# A minibinder against a peptidase inhibitor I78 family protein

We start with a 70-residue minibinder that lays one of its strands along a loop of its target, a peptidase inhibitor I78 family protein from Acetobacteraceae.

Here is the target: MNRLAAAVLLLSVATACAQPAEGCLRHQAGFAALIGGSPEAARAALERMPGIRSVRVGGPDTPMTRDYRPDRATVLVEGGVVRSITCG

And here is the starting design: GYVPIKYSVKYKPKGKKEKTYNDMEMLVEEGAPLPSKVTFETKKGNVFTVPAKDSSKVTKDDNTLEFKLN

Backbone model:
Amino acid sequence: MNRLAAAVLLLSVATACAQPAEGCLRHQAGFAALIGGSPEAARAALERMPGIRSVRVGGPDTPMTRDYRPDRATVLVEGGVVRSITCG
Amino acid sequence: GYVPIKYSVKYKPKGKKEKTYNDMEMLVEEGAPLPSKVTFETKKGNVFTVPAKDSSKVTKDDNTLEFKLN
């Protein structure tokens, strides 16, 4: 009951906390569907997303550049499956 | 705009054999010089800053660089 306004805000804010519709972050709500799937499928899906200009894929030991790119998705792979997808 | 520069990284994680990590890109602004230093990090928290001049070319077209860490 006391969650009617706040709960709606919490649920939608988690997905609607879309920063200004910049590149990769605009698609963040869709990343969960790719977790646990194949890295190849995740890369292909991400490459089709408007505003994602680069996808990098690696494991926990992969050295990656430390720069921030609002149009880049980074896919962490462990055990042959996607563990996380972040923008940057 | 931005253009990709392909690179690979040779790196030996602790307790593992050295590996070459291929199929990597970084974006650089078209017409801008390469940065003087490149910083790499891993999800395990290792951080390396190397001068870009220490990279080597691995193809004849100059679009691929190789870095060695450790």

Binder Thr39, Glu41, Lys43 and Lys44 hydrogen-bond, backbone to backbone, with the target loop running from Pro60 to Arg66. Several binder side chains gather around target Pro63, with salt bridges to target Asp61 and Arg66 on either side. Every structure and outcome you will meet is computed, not measured. Each variant is built on, and compared with, the best design so far, which we call the parent.

## Around target Arg66 and Arg69

The Y2E, E41T variant is predicted to lose much of its affinity. In the parent, binder Tyr2 rests against target Arg69, and binder Glu41 forms a salt bridge with target Arg66. The variant cannot be placed reliably on the target, so we have no new contacts to read and cannot divide the blame.

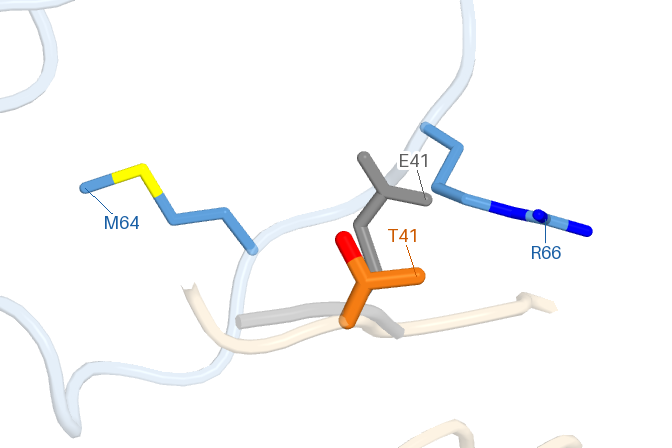
E41T beside target Met64 and Arg66, with the old side chain gray, the new one orange and target residues blue. Here and below, any dashes link polar atoms that lie close in one sampled model; the description keeps to bonds found in a majority of the models.

For L27F, the computed binding verdict is an improvement. Binder Leu27 touches only target Arg69, while phenylalanine also reaches target Ser54. The broader ring plausibly covers more of this surface. This variant becomes the parent.

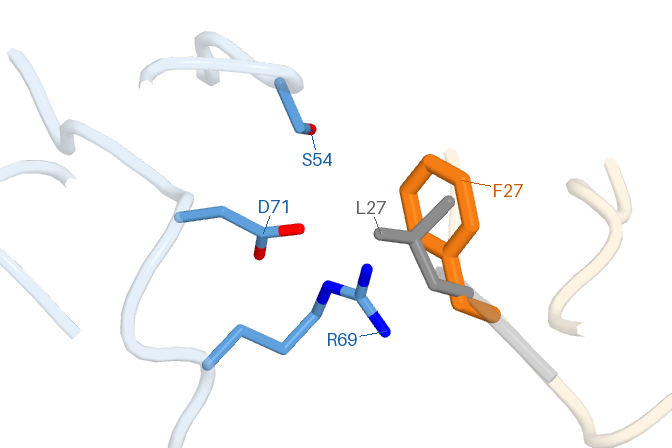
L27F with target Ser54, Arg69 and Asp71.

Computationally, the binder carrying E25P and K44R binds more favorably than the parent. Binder Glu25 has no lasting contact, whereas Pro25 lies against target Arg56. Binder Arg44 keeps the lysine's backbone bond to target Pro60 and its salt bridge to Asp61. The new contact makes proline a tempting explanation, but the substitutions arrive together, and we carry both forward.

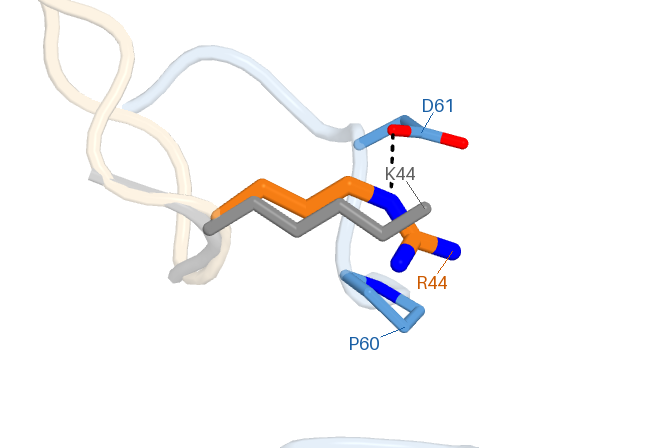
K44R with target Pro60 and Asp61.

The reversal F27L may, by prediction, render the binder less potent than the parent. Leucine still meets target Arg69 but gives up Ser54, supporting the idea that the ring's reach helps in this version of the loop. The parent stands.

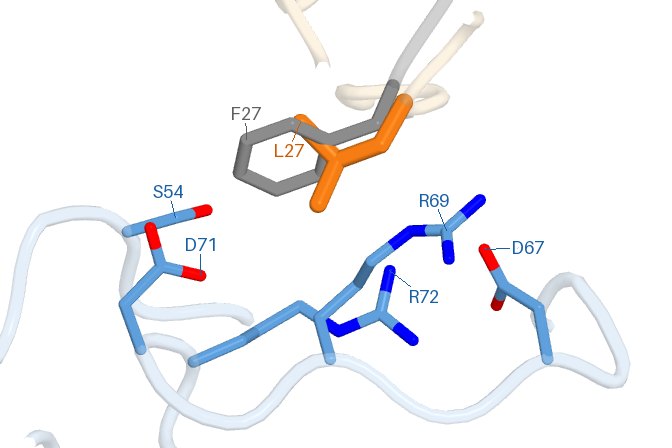
F27L with target Ser54, Asp67, Arg69, Asp71 and Arg72.

## The central strand and its neighboring loop

The Y2H, P25N, T42I, L69I variant suffers a large loss of predicted affinity. Binder His2 adds a hydrogen bond to target Arg69, and binder Ile42 picks up target Pro63. However, binder position 25 leaves target Arg56, and binder position 69 leaves Pro63. Those packing losses may outweigh the gains, and we keep none of these substitutions.

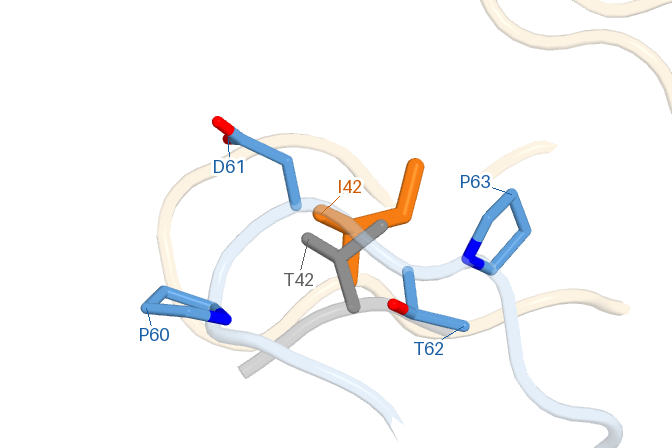
T42I with target Pro60, Asp61, Thr62 and Pro63.

With M24W, M26Y, F40M and E41F, the verdict is that modelled binding worsens. Binder Trp24 and Tyr26 extend to target Arg56 and Asp67 respectively, and binder Met40 keeps the phenylalanine's partners. Binder Phe41 retains the backbone bond to target Met64 but cannot form a salt bridge with Arg66, and binder Pro25 and Leu69 lose their packing. Extra aromatic surface apparently does not compensate, so the parent stays.

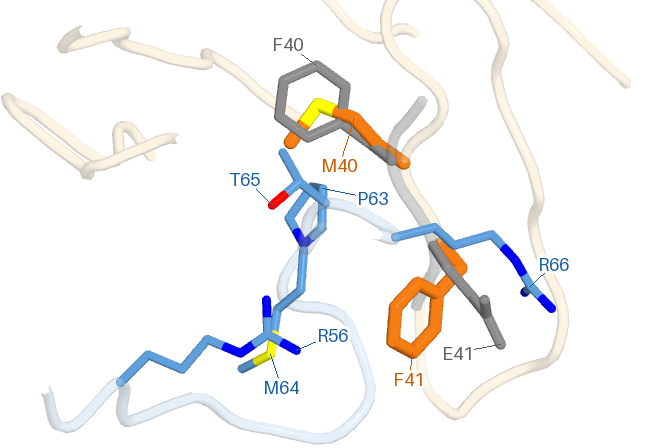
E41F and F40M with target Arg56 and Pro63 through Arg66.

In the calculation, the binder carrying M26P, F27L, E29I and N70Q binds more favorably than the parent. Binder Met26 and Phe27 offer side-chain packing, whereas Pro26 and Leu27 hydrogen-bond to target Arg69 through their backbones. Binder Ile29 only grazes that arginine, and Gln70, like the asparagine, has no stable partner. Nearby, binder Asp23 gains a salt bridge to target Arg43, and binder Pro25 reaches target Ser54.

Notice that F27L, unfavorable alone, is now part of a gain. Proline restricts backbone motion, so adjacent prolines may shape a loop that no longer needs the ring. All four substitutions pass into the new parent.

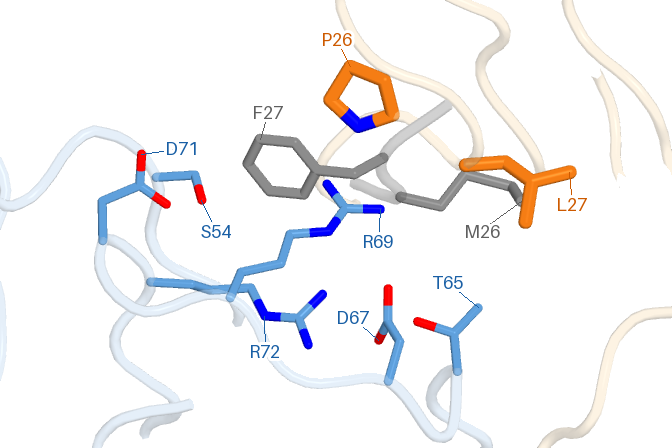
F27L and M26P with target Ser54, Thr65, Asp67, Arg69, Asp71 and Arg72.

Y7F, K16Q, Y21F and P26I are expected to render the binder far less potent. Both phenylalanines preserve the tyrosines' packing. Binder Gln16, though, trades a salt bridge with target Asp61 for a hydrogen bond, and binder Ile26 loses the backbone bond to target Arg69, merely brushing Thr65. Either change could matter, and we keep the parent.

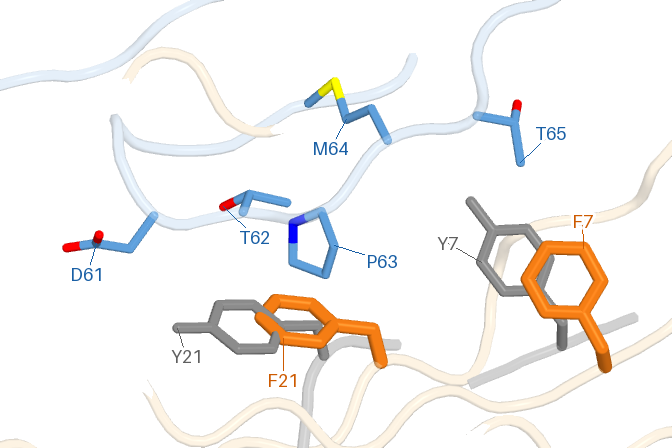
Y21F and Y7F with target Asp61 through Thr65.

The Y11Q, P25K, I29M, R44L variant loses a great deal of modelled affinity, and its pose moves. Binder Lys25 finds polar partners, including target Asp67, but brings positive charge close to target Arg56 and Arg72. Binder Leu44 forfeits the salt bridge to target Asp61, binder Gln11 bonds to that aspartate's backbone, and binder Met29 is out of contact. Poorer charge matching is a reasonable suspect, and the variant is dropped.

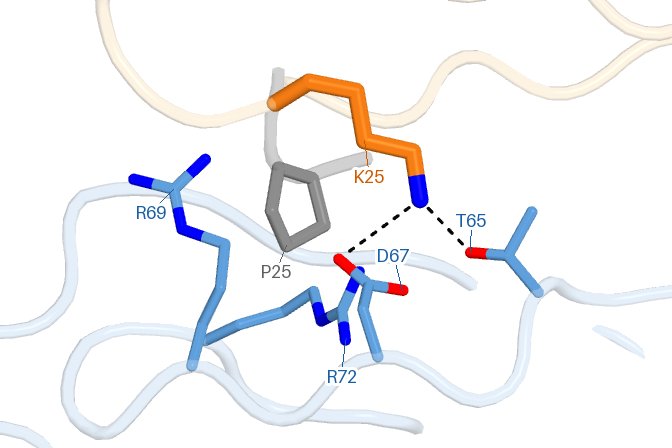
P25K with target Thr65, Asp67, Arg69 and Arg72, the old binder laid onto the new pose.

For P26K alone, the predicted binding verdict is much worse. The lysine finds no lasting partner, the binder shifts, and the backbone bonds from binder positions 26 and 27 to target Arg69 disappear. So does the salt bridge from binder Asp23 to target Arg43. This suggests that Pro26, which we retain, organizes its neighbors, although added positive charge near target arginines may also hurt.

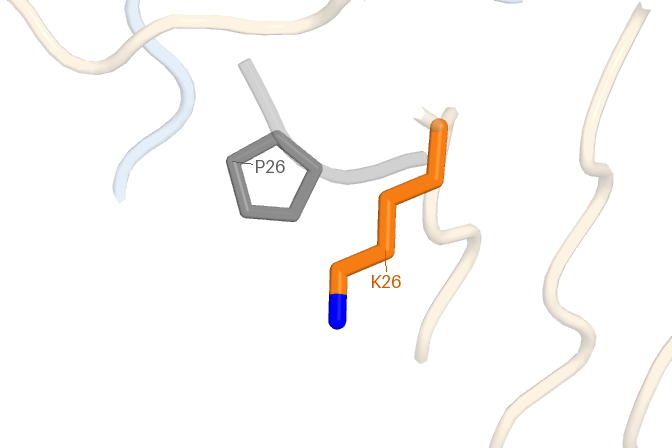
P26K, with the old binder superimposed on the new pose.

## Along the target loop from Pro60 to Arg66

Computationally, the binder carrying E41D binds far less favorably than the parent. Binder Glu41 bonds to the backbone of target Met64 while lying along Arg66 and pairing with its charge. Aspartate keeps the charge but is one methylene shorter, and it generally suits strands less well. Either could matter, but no trustworthy pose emerges to tell us. Glu41 stays.

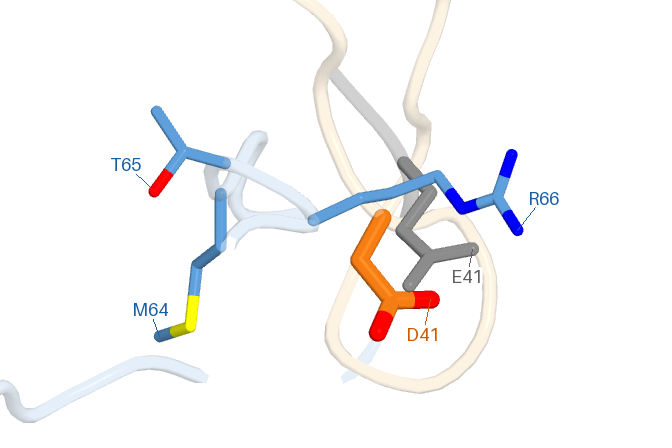
E41D with target Met64, Thr65 and Arg66.

Together, P25L, E30H, K43E and R44L may leave the binder far less potent, according to the prediction. Binder Leu25 loses the proline's hold on target Ser54 and Arg56, and binder Leu44 lets go of target Asp61. Binder Glu43 keeps the lysine's contacts, while position 30 remains outside the interface. Positions 25 and 44 are the visible suspects, though neither is isolated, and nothing is carried forward.

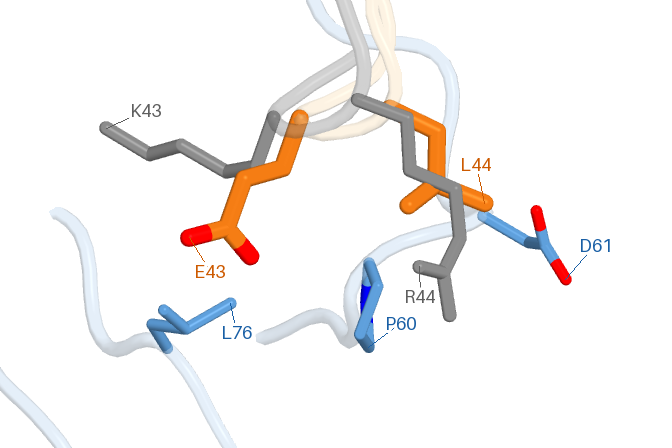
R44L and K43E with target Pro60, Asp61 and Leu76.

The L69R variant sharply loses predicted affinity. Binder Leu69 belongs to the cluster around target Pro63, and the arginine replacing it makes no persistent contact. The binder's Asp23, Pro25 and Leu27 lose interactions too. A charged side chain probably fits poorly in this nonpolar cluster, so we stay with leucine.

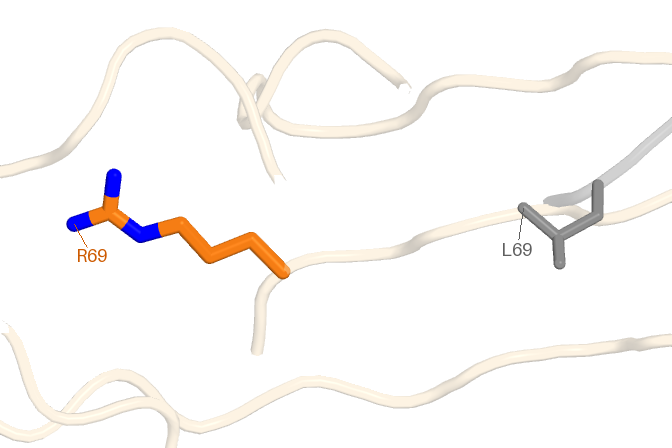
L69R, with the old binder laid onto the new pose.

The verdict on Y7G, T42N, K43P and R44K is much weaker computed binding. Binder Gly7 has no side chain to rest on target Thr65. Binder Asn42 gains a bond to the backbone of target Asp61 but leaves Thr62 and Pro63. Binder Pro43, lacking an amide hydrogen, loses the backbone bond to target Pro60, while binder Lys44 preserves the arginine's contacts. That leaves several plausible causes, and the parent is unchanged.

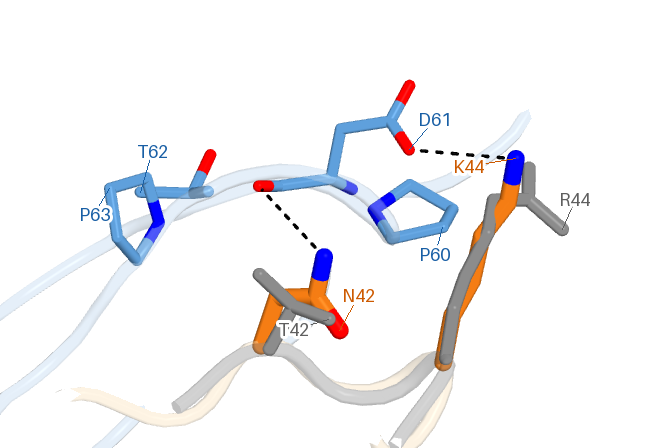
T42N and R44K with target Pro60 through Pro63.

As modelled, the binder carrying K43W binds much less favorably than the parent. Tryptophan keeps the contacts with target Pro60 and Leu76 and even adds Arg83, so the local picture does not explain the result. Elsewhere, binder Asp23, Pro25 and Thr42 lose target Arg43, Ser54 and Thr62 respectively. Perhaps the bulky ring disturbs the wider fit. We keep Lys43.

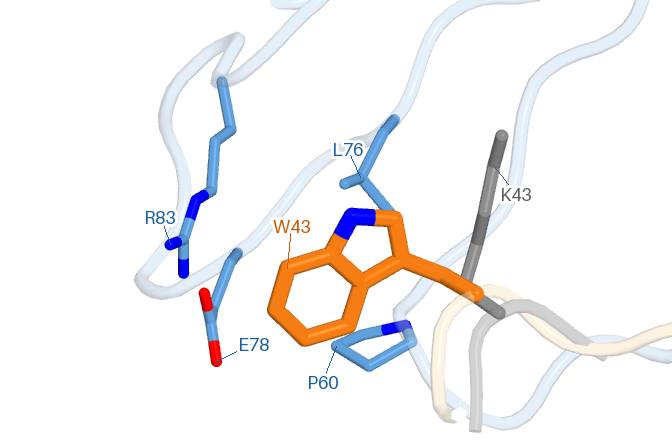
K43W with target Pro60, Leu76, Glu78 and Arg83.

R44H with L69K is predicted to make the binder far less potent. Binder His44 loses both the backbone bond to target Pro60 and the salt bridge to Asp61, binder Lys69 leaves target Pro63, and the binder settles differently. This echoes the earlier positive charge at binder position 69, but the mostly neutral histidine may contribute too. Neither is kept.

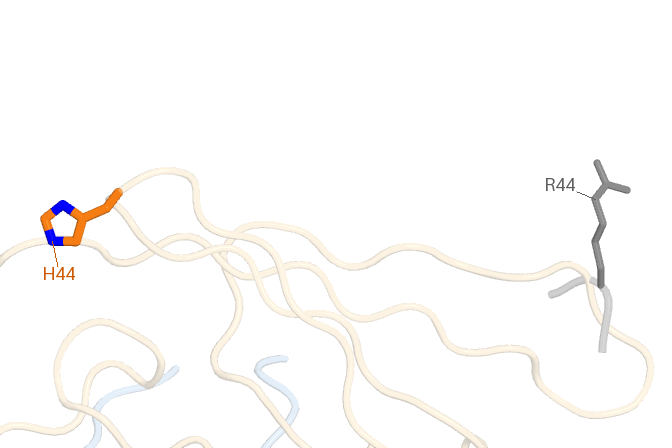
R44H, with the old binder overlaid on the new pose.

The V9I, P25I, E41Y, K43D variant gives up much of its computed affinity. Binder Ile9 only skims target Pro63, where valine packs, and binder Ile25 moves from target Ser54 and Arg56 to Thr65 and Asp67. Binder Tyr41 loses the salt bridge to target Arg66, and binder Asp43 leaves target Leu76. Both keep their backbone bonds, which suggests that this pairing alone is not enough. The parent remains.

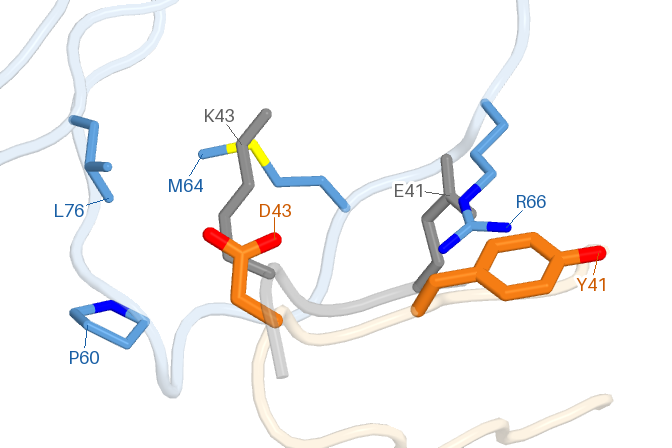
E41Y and K43D with target Pro60, Met64, Arg66 and Leu76.

For Y7T, the verdict is a steep fall in predicted binding. Binder Tyr7 leans on target Thr65, and the threonine replacing it seems too short to reach. Binder Pro25 also slips off target Ser54. The ring may both touch the target and brace the binder, and we retain it.

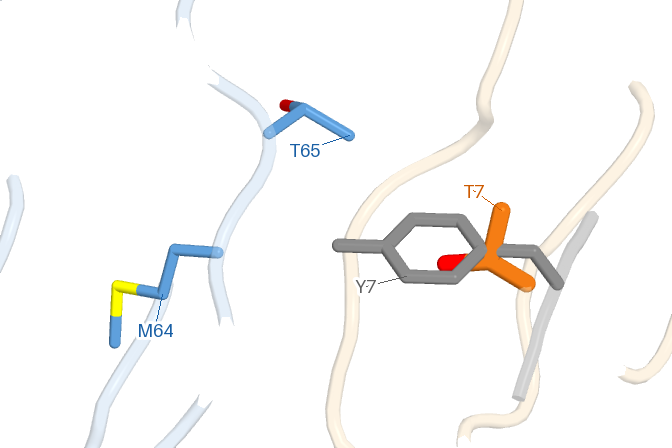
Y7T with target Met64 and Thr65.

## The whole interface

The best design overall is the one produced by M26P, F27L, E29I and N70Q: GYVPIKYSVKYKPKGKKEKTYNDMPPLVIEGAPLPSKVTFETKRGNVFTVPAKDSSKVTKDDNTLEFKLQ

It differs from the start by E25P, M26P, E29I, K44R and N70Q, with position 27 back at leucine. Its predicted binding is far better than the starting design's, and its interface is modelled with confidence.

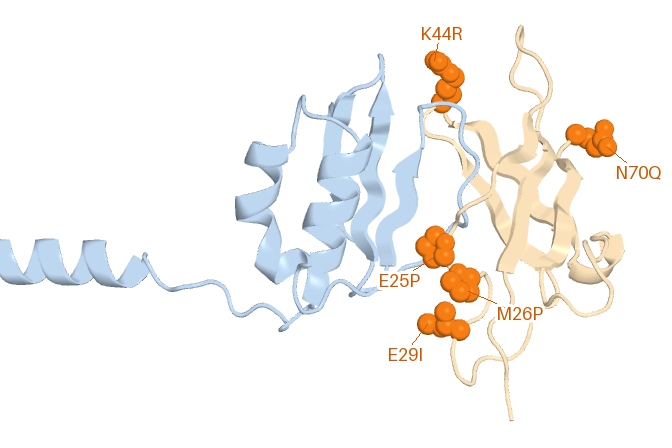
The final complex, with the target pale blue, the binder pale orange and side chains that differ from the start as orange spheres.

So what does this target want? The predictions favor backbone pairing from binder Thr39, Glu41, Lys43 and Arg44 to the target loop, supported by matching charges: glutamate at binder position 41 for target Arg66, and positive side chains at binder positions 16 and 44 for target Asp61. They favor a nonpolar and aromatic cradle for target Pro63, built from binder Val9, Tyr11, Tyr21, Phe40 and Leu69, with binder Tyr7 reaching target Thr65.

They also favor prolines at binder positions 25 and 26, in a loop that covers target Ser54 and Arg56, offers its backbone to target Arg69 and brings binder Asp23 to target Arg43. The preferred side chain at binder position 27 may depend on that loop.

On the binder, the predictions argue against shortening residue 7 or 41, placing positive charge at 26 or 69, and putting tryptophan at 43. An added contact at one position is often a poor trade when the surrounding contacts come apart.